Substitutions in a nanobody designed against pathogenesis-related protein 1

The target is pathogenesis-related protein 1 from flowering plants (Mesangiospermae).

Target sequence: MIGPTWDAKLASYAPSYAHKRAGDCDMIHSGGPYGENLAWGSWDMSGIEAVKLWVDEKPFYNYNSNTCAPGKMCGHYTQVVWRNSLRVGCGKVKCKTGGAFISCNYDPPGNIIGQKPY

Starting nanobody, numbered sequentially along the chain rather than by an antibody scheme: EVQLVESGGGLVRAGGSLRLSCAASLRSSSLRIRQMGWFRQDPGKEREFVAAIIWAVDYSSYPDSVKGRFTISKDNARNAVYLQMNNLKPEDTAVYYCAVEVYDIATPRHTVYWGQGTQVTVSS

The predicted pose of the binder on its target:
Amino acid sequence: MIGPTWDAKLASYAPSYAHKRAGDCDMIHSGGPYGENLAWGSWDMSGIEAVKLWVDEKPFYNYNSNTCAPGKMCGHYTQVVWRNSLRVGCGKVKCKTGGAFISCNYDPPGNIIGQKPY
Amino acid sequence: EVQLVESGGGLVRAGGSLRLSCAASLRSSSLRIRQMGWFRQDPGKEREFVAAIIWAVDYSSYPDSVKGRFTISKDNARNAVYLQMNNLKPEDTAVYYCAVEVYDIATPRHTVYWGQGTQVTVSS
Repeated sequence: MIGPTWDAKLASYAPSYAHKRAGDCDMIHSGGPYGENLAWGSWDMSGIEAVKLWVDEKPFYNYNSNTCAPGKMCGHYTQVVWRNSLRVGCGKVKCKTGGAFISCNYDPPGNIIGQKPY
Repeated sequence: EVQLVESGGGLVRAGGSLRLSCAASLRSSSLRIRQMGWFRQDPGKEREFVAAIIWAVDYSSYPDSVKGRFTISKDNARNAVYLQMNNLKPEDTAVYYCAVEVYDIATPRHTVYWGQGTQVTVSS
């Protein structure tokens, strides 16, 4: 499985949405047609740091049962590694209150209920 | 809070068709549907994925066992999803469950709700 390809359409969508959030940087999903990972930090969070936050969910994910440890989130990790998500695009904005908000969008969307990411 | 109402199960002969329906009632105006889907389960076995559809777009997904025979569709205005099951086989006999994944626009938390199930029985 080759990882996703950077896509110009998603690379336009993601930063456009991130700019909408710059005023509050609230972690609200865009509700659009793509898979979506969001990250926020009180510092100038980089894209690499955002991906690390998402991938660090891996220890909580149980592949055999396709479940997440109680009280934890695994959906950012499973979207990052979603085999059938062929395209990705990301955007970052500086928040009005300080810090950074990062959005990555995936097409086709991952985290399809009842399916494993790989 | 979310409620799911399933209907359309029953007894059908092999080769026949059934259409399942599931309507979601969202108790808060801040909730949004991300996807809806269907699962099935025989007693004593693990729940099996049957179909899912992403709410914002007509992206649907199926396992090979039903691909080409089952079609999921949605009615966004009614918060409803349907499963058209054609060319039914005895191995399709199961309790079919509707599922909905919702999120609150004020928080990034996602929750999956399940229906009570509707029995589908396919006789030879």

Every structure and effect described here is computed, and none is measured.

1. The first candidate makes two substitutions in the binder's CDR3, T107V and V112L, and ranks about level with the starting sequence. Thr107 only grazes the target's Met27, and valine there finds no steady partner. Val112 rests against the target's Ile113, whereas the longer leucine hardly reaches it. The model seems to tolerate loosening these two contacts, and the starting design remains the parent sequence.

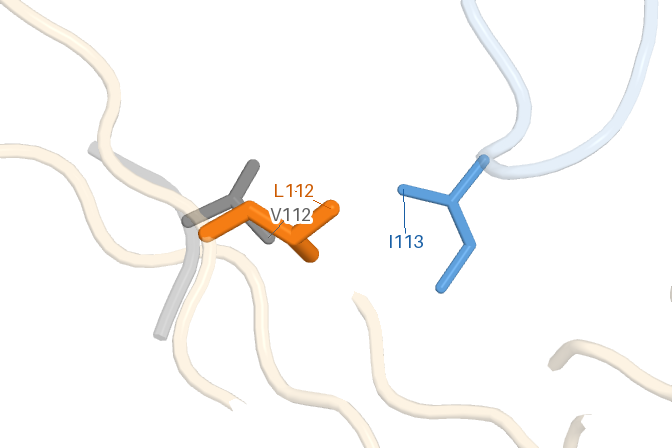
V112L beside the target's Ile113, with the old side chain in gray, the new one in orange and target residues in blue. Dashes in these pictures mark polar contacts in a single prediction; a bond that most other predictions lack is treated as absent in the text.

2. Y59E in CDR2, together with R109K in CDR3, gives a far poorer predicted binder. In the parent sequence, Tyr59 lies against the target's Pro108, Pro109 and Ile112, while Arg109 just brushes its Met73. The candidate has no reliable modelled pose and is dropped. Putting a charged glutamate on a nonpolar patch is the likelier cause, though the two substitutions are not separated.

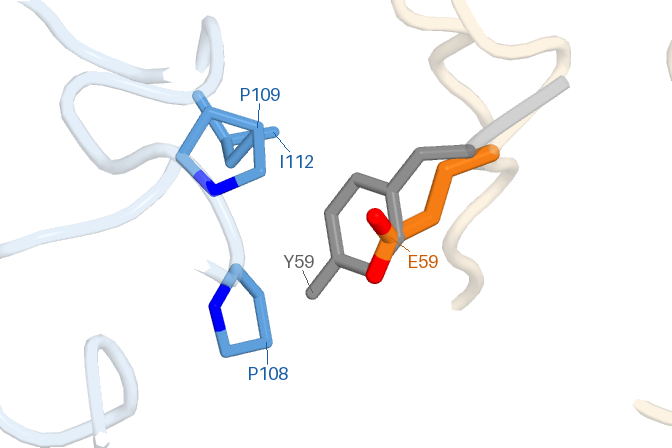
Y59E with the target's Pro108, Pro109 and Ile112.

3. Pairing Y59H with S61Y, both in CDR2, is predicted to impair binding severely. The model cannot place this candidate with confidence. Histidine offers a smaller, more polar ring to the target's prolines, and a bulky tyrosine replaces the serine that hydrogen-bonds to the target's Gln115. Either could be responsible, and neither is kept.

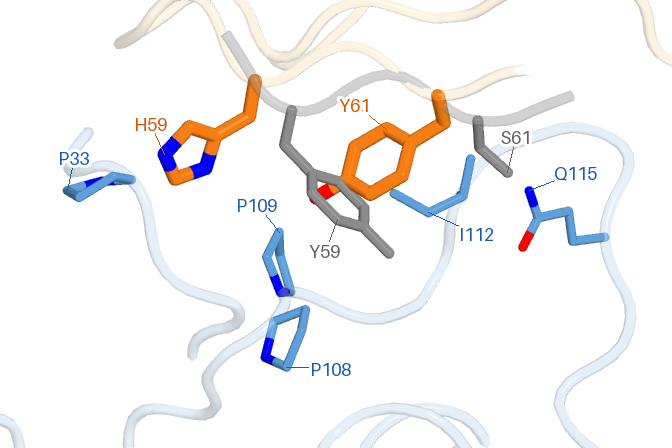
S61Y and Y59H with the target's Pro33, Pro108, Pro109, Ile112 and Gln115.

4. With H110F alone, in CDR3, the candidate ranks higher. The binder's His110 both packs against the target's His29 and hydrogen-bonds to it. Phenylalanine keeps the packing and gives up the bond, which suggests that ring contact matters more here than polarity. A nonpolar ring also costs less to remove from water. This candidate becomes the parent sequence.

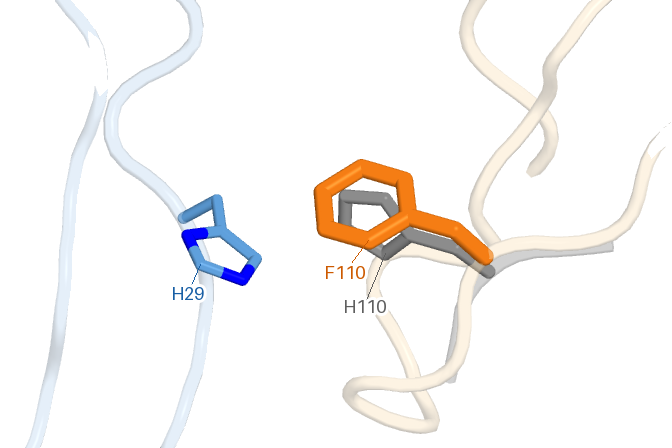
H110F next to the target's His29.

5. The CDR1 substitution Q35I is computed to be strongly unfavorable. The binder's Gln35 hydrogen-bonds to the backbone of the target's Asn111 and Ile113 while packing against Ile112 and Ile113. Isoleucine might look suited to such greasy neighbors, but its side chain cannot form hydrogen bonds, and no dependable pose emerges. The glutamine amide probably anchors this target loop, and it stays.

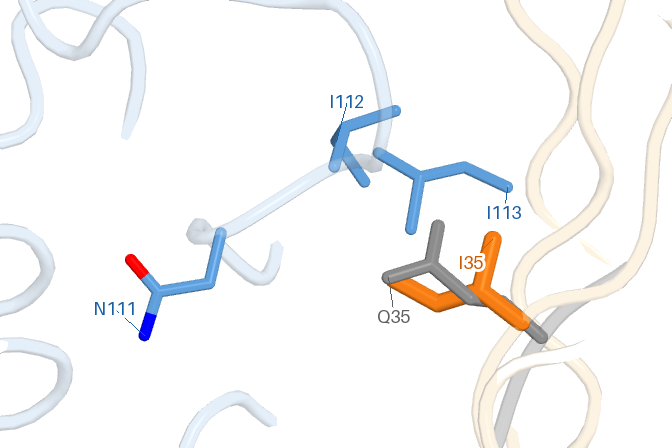
Q35I, laid onto the parent's pose, with the target's Asn111, Ile112 and Ile113.

6. Y59W, in CDR2, is expected to hurt. Where tyrosine covers the target's Pro108, Pro109 and Ile112, tryptophan touches only Ile112. The binder's framework residue Phe49 also loses its contacts with the target's Gly114 and Gln115. The larger ring appears to fit less well and to disturb packing beyond its own site, so Tyr59 is retained.

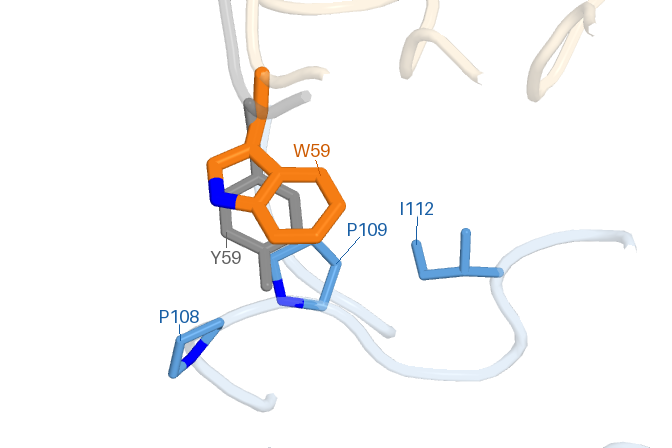
Y59W with the target's Pro108, Pro109 and Ile112.

7. A candidate carrying E101N and I105L, both in CDR3, ranks much lower. In the parent sequence, Glu101 packs against the target's Ile113, and Ile105 lightly touches its Ile28. The candidate lacks a trustworthy pose and is set aside. Shortening residue 101 and removing its charge is the bigger chemical change, but these modest contacts do not explain so large a drop.

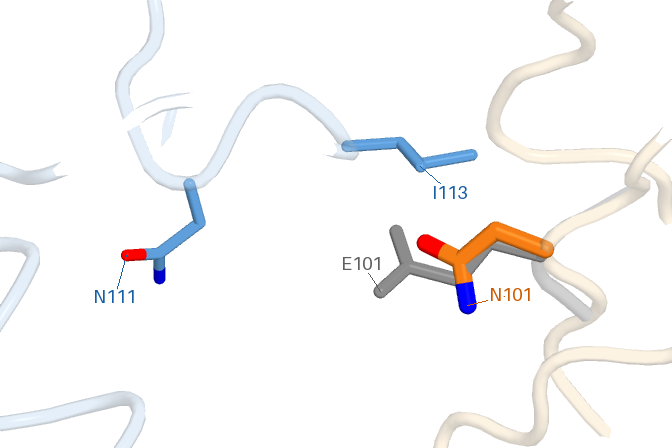
E101N near the target's Asn111 and Ile113.

8. Combining R34T in CDR1 with Y103Q in CDR3 is predicted to impair binding sharply. The binder's Arg34 hydrogen-bonds to the backbone of the target's Gly110 and Asn111, and Tyr103 lies against the target's His29. Threonine is probably too short to make the same bonds, and glutamine has no ring to offer. The model settles on no convincing complex, the blame cannot be divided, and the parent sequence stands.

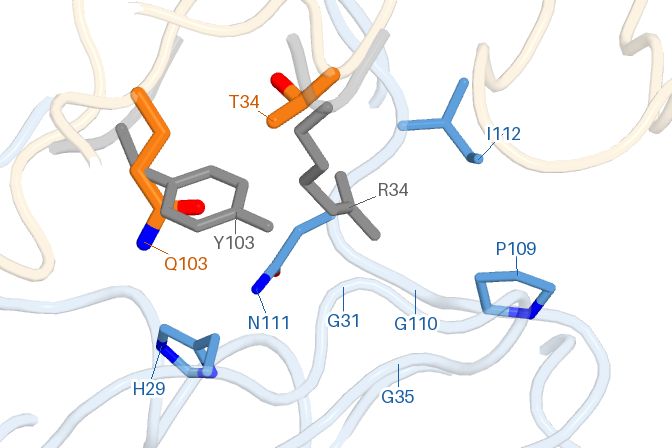
R34T and Y103Q among target residues including His29, Gly110 and Asn111.

9. R34Y, a single change in CDR1, yields a poorer predicted binder. Tyrosine keeps the hydrogen bond to the backbone of the target's Gly110 but loses the one to Asn111. The binder's Tyr103 gains bonds to the backbone of the target's Met27 and His29, evidently without making up the difference. Arginine, long and with several donor groups, seems better able to bridge neighboring backbone carbonyls, and it is kept.

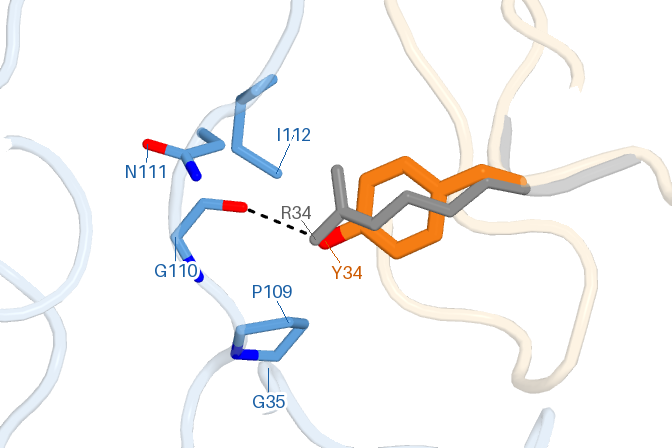
R34Y with the target's Gly35, Pro109, Gly110, Asn111 and Ile112.

10. After V57I, in CDR2, the candidate ranks far lower. Val57 sits against the target's Pro33, and although isoleucine adds only one carbon, the model no longer finds a credible pose. Space may be tight beside this proline, but the contacts alone do not account for the size of the effect. The substitution is discarded.

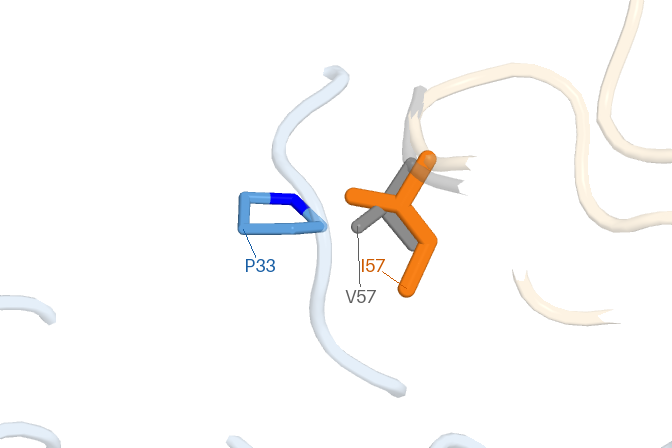
V57I beside the target's Pro33.

11. S61T in CDR2 and R109S in CDR3 are together predicted to improve binding. Threonine preserves the serine's hydrogen bond to the target's Gln115. Arg109, which in this parent packs against the target's Met73, gives way to a serine with no steady contact, and the binder's Tyr103 gains a hydrogen bond to the backbone of the target's His29. This candidate alone cannot say which substitution helps. Both pass into the new parent sequence.

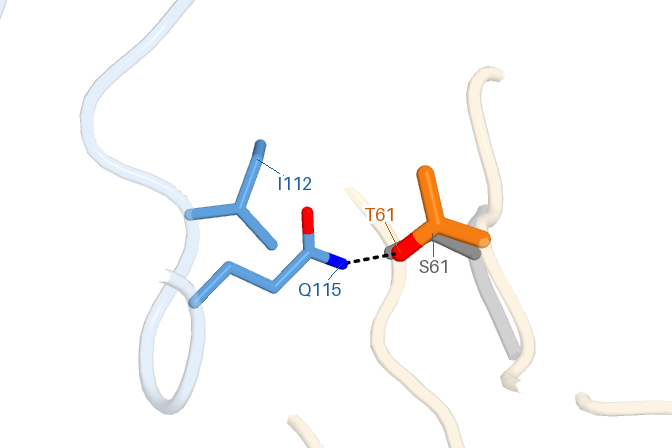
S61T with the target's Ile112 and Gln115.

12. S109R, which restores the CDR3 arginine while keeping Thr61, is computed to be unfavorable. Neither serine nor arginine holds a steady target contact in this comparison, yet with arginine the binder's Tyr103 loses both its packing and its hydrogen bond to the target's His29. Ser109 therefore seems to help indirectly, perhaps by letting CDR3 settle with Tyr103 against the target. It remains in the parent sequence.

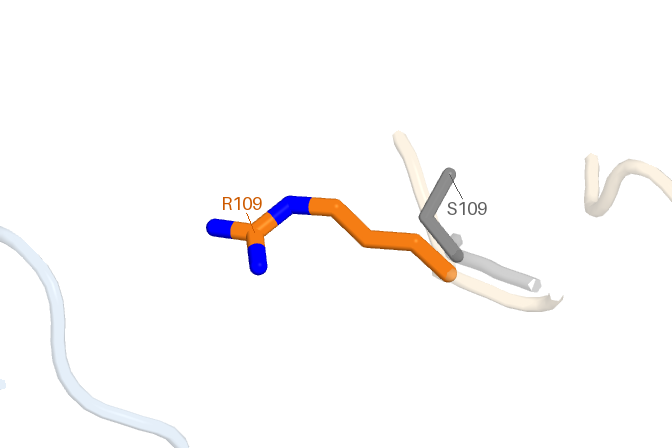
S109R, with no target residue close enough to be drawn.

13. The candidate with Y59L, in CDR2, is a much poorer predicted binder. Leucine touches the target's Pro109 but not Pro108 or Ile112, and the binder's Tyr103 loses its bond to the target's His29 backbone. Hydrophobicity alone is apparently not enough. Since tryptophan also covers less of this patch, tyrosine's particular size and flat shape probably matter, and it stays.

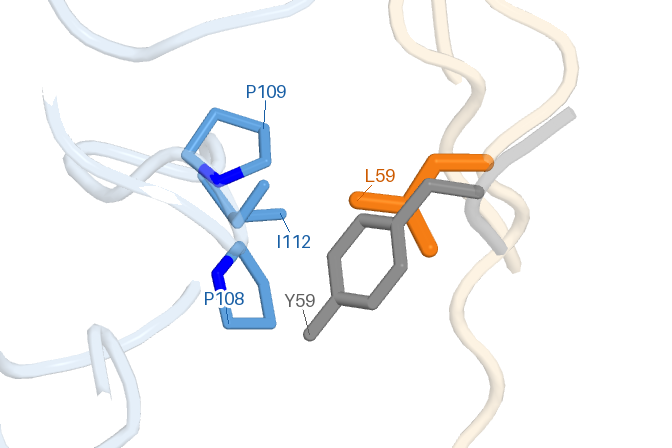
Y59L with the target's Pro108, Pro109 and Ile112.

14. Introducing Q35Y in CDR1 and F110W in CDR3 is expected to hurt badly. The pair removes the amide that bonds to the backbone of the target's Asn111 and Ile113, and enlarges the ring that meets its His29. No reliable pose results, and neither change is carried forward. Given Q35I, losing the glutamine could be enough, so this says little about tryptophan at binder position 110.

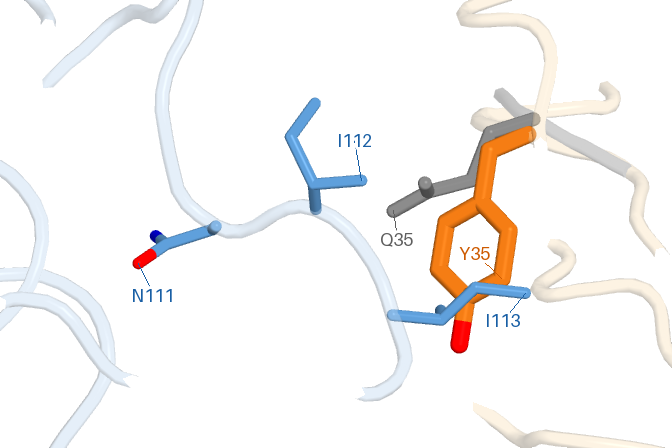
Q35Y, laid onto the parent's pose, with the target's Asn111, Ile112 and Ile113.

15. With Y59R and T61K in CDR2, the candidate ranks far below the parent sequence. The binder is modelled in a different pose, without Tyr59's packing on the target's prolines or Thr61's bond to its Gln115. Arg59 has no steady partner, while Lys61 packs against the target's Trp43 and forms a salt bridge with its Glu49. A new salt bridge need not signal progress when the original contacts are lost, and the pair is rejected.

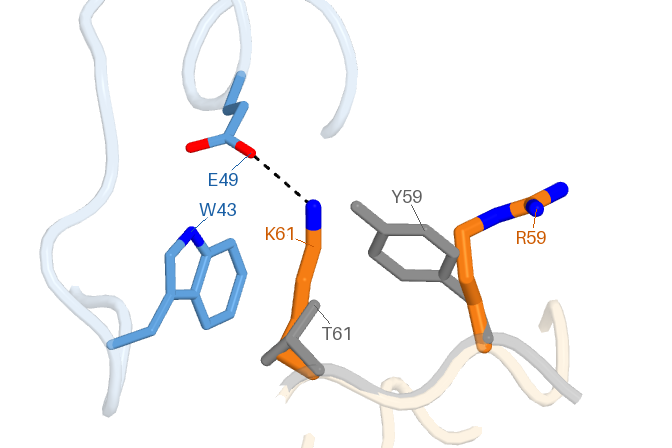
Y59R and T61K with the target's Trp43 and Glu49, the parent binder being laid onto the new pose.

16. Q35H in CDR1 plus I54Y in CDR2 is computed to be highly unfavorable. Histidine can form hydrogen bonds, but probably not with the geometry by which Gln35 meets the target's backbone. Ile54 fits against the target's Pro109 and Ile112, where tyrosine may be too bulky. With two changes and no dependable pose, both explanations are tentative. The parent sequence is unchanged.

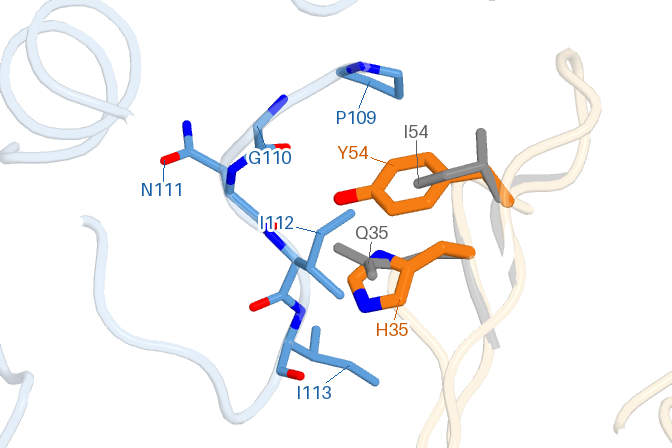
Q35H and I54Y, laid onto the parent's pose, with the target's Pro109, Gly110, Asn111, Ile112 and Ile113.

17. V57A, in CDR2, gives a better predicted binder and is adopted. Alanine still packs against the target's Pro33, so the contact survives with less bulk. Alanine ranks above valine, whereas isoleucine ranked far below it, a trend suggesting that a small side chain lets this loop sit more comfortably against the proline.

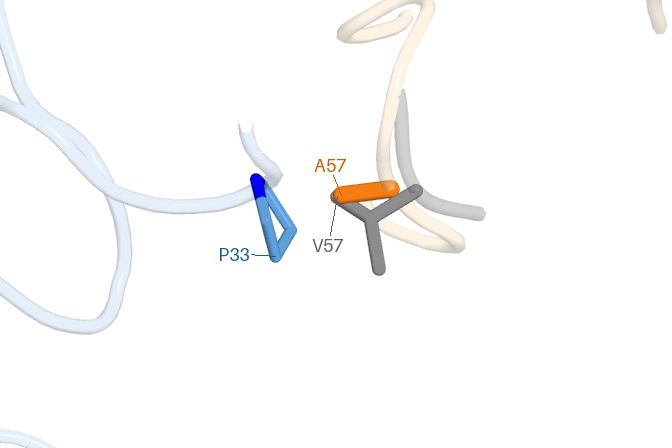
V57A beside the target's Pro33.

This last candidate is the best overall. It carries V57A, S61T, R109S and H110F, ranks far higher than the starting design and has a confidently predicted interface.

Final sequence: EVQLVESGGGLVRAGGSLRLSCAASLRSSSLRIRQMGWFRQDPGKEREFVAAIIWAADYSTYPDSVKGRFTISKDNARNAVYLQMNNLKPEDTAVYYCAVEVYDIATPSFTVYWGQGTQVTVSS

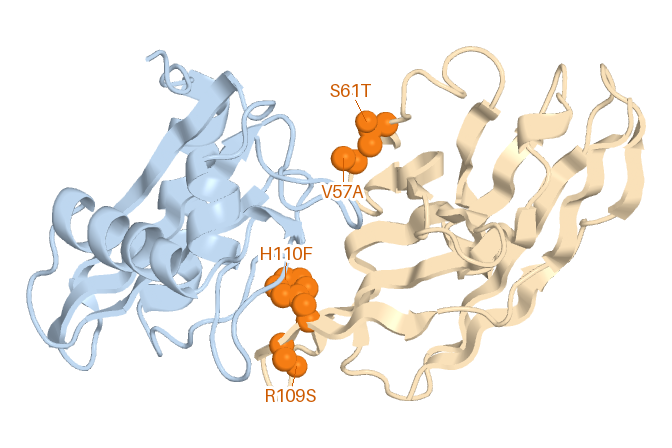
The final complex, with the target in pale blue, the binder in pale orange and the side chains that differ from the start as orange spheres.

Against this target, the predictions favor a binder that grips two loop segments, Pro108 to Gln115 and Ile28 to Pro33. On the first, they favor polar side chains that reach the backbone: the binder's Arg34 for the target's Gly110 and Asn111, and Gln35 for Asn111 and Ile113. Beside these anchors, the binder's Tyr59 covers the target's Pro108, Pro109 and Ile112, supported by Ile54, and a small hydroxyl side chain at binder position 61 bonds to the target's Gln115. The binder's Phe39, Phe49 and Val112 complete the packing along the target's Ile113 to Gln115, though none is varied alone.

On the second segment, the predictions favor aromatic rings, the binder's Phe110 and Tyr103, against the target's His29, and a small alanine at binder position 57 against Pro33. Serine is preferred to arginine at binder position 109, even without a steady contact of its own. The changes to avoid, as modelled, are replacing the binder's Arg34 or Gln35, exchanging Tyr59 for a larger, aliphatic or probably a charged residue, and adding bulk at position 57.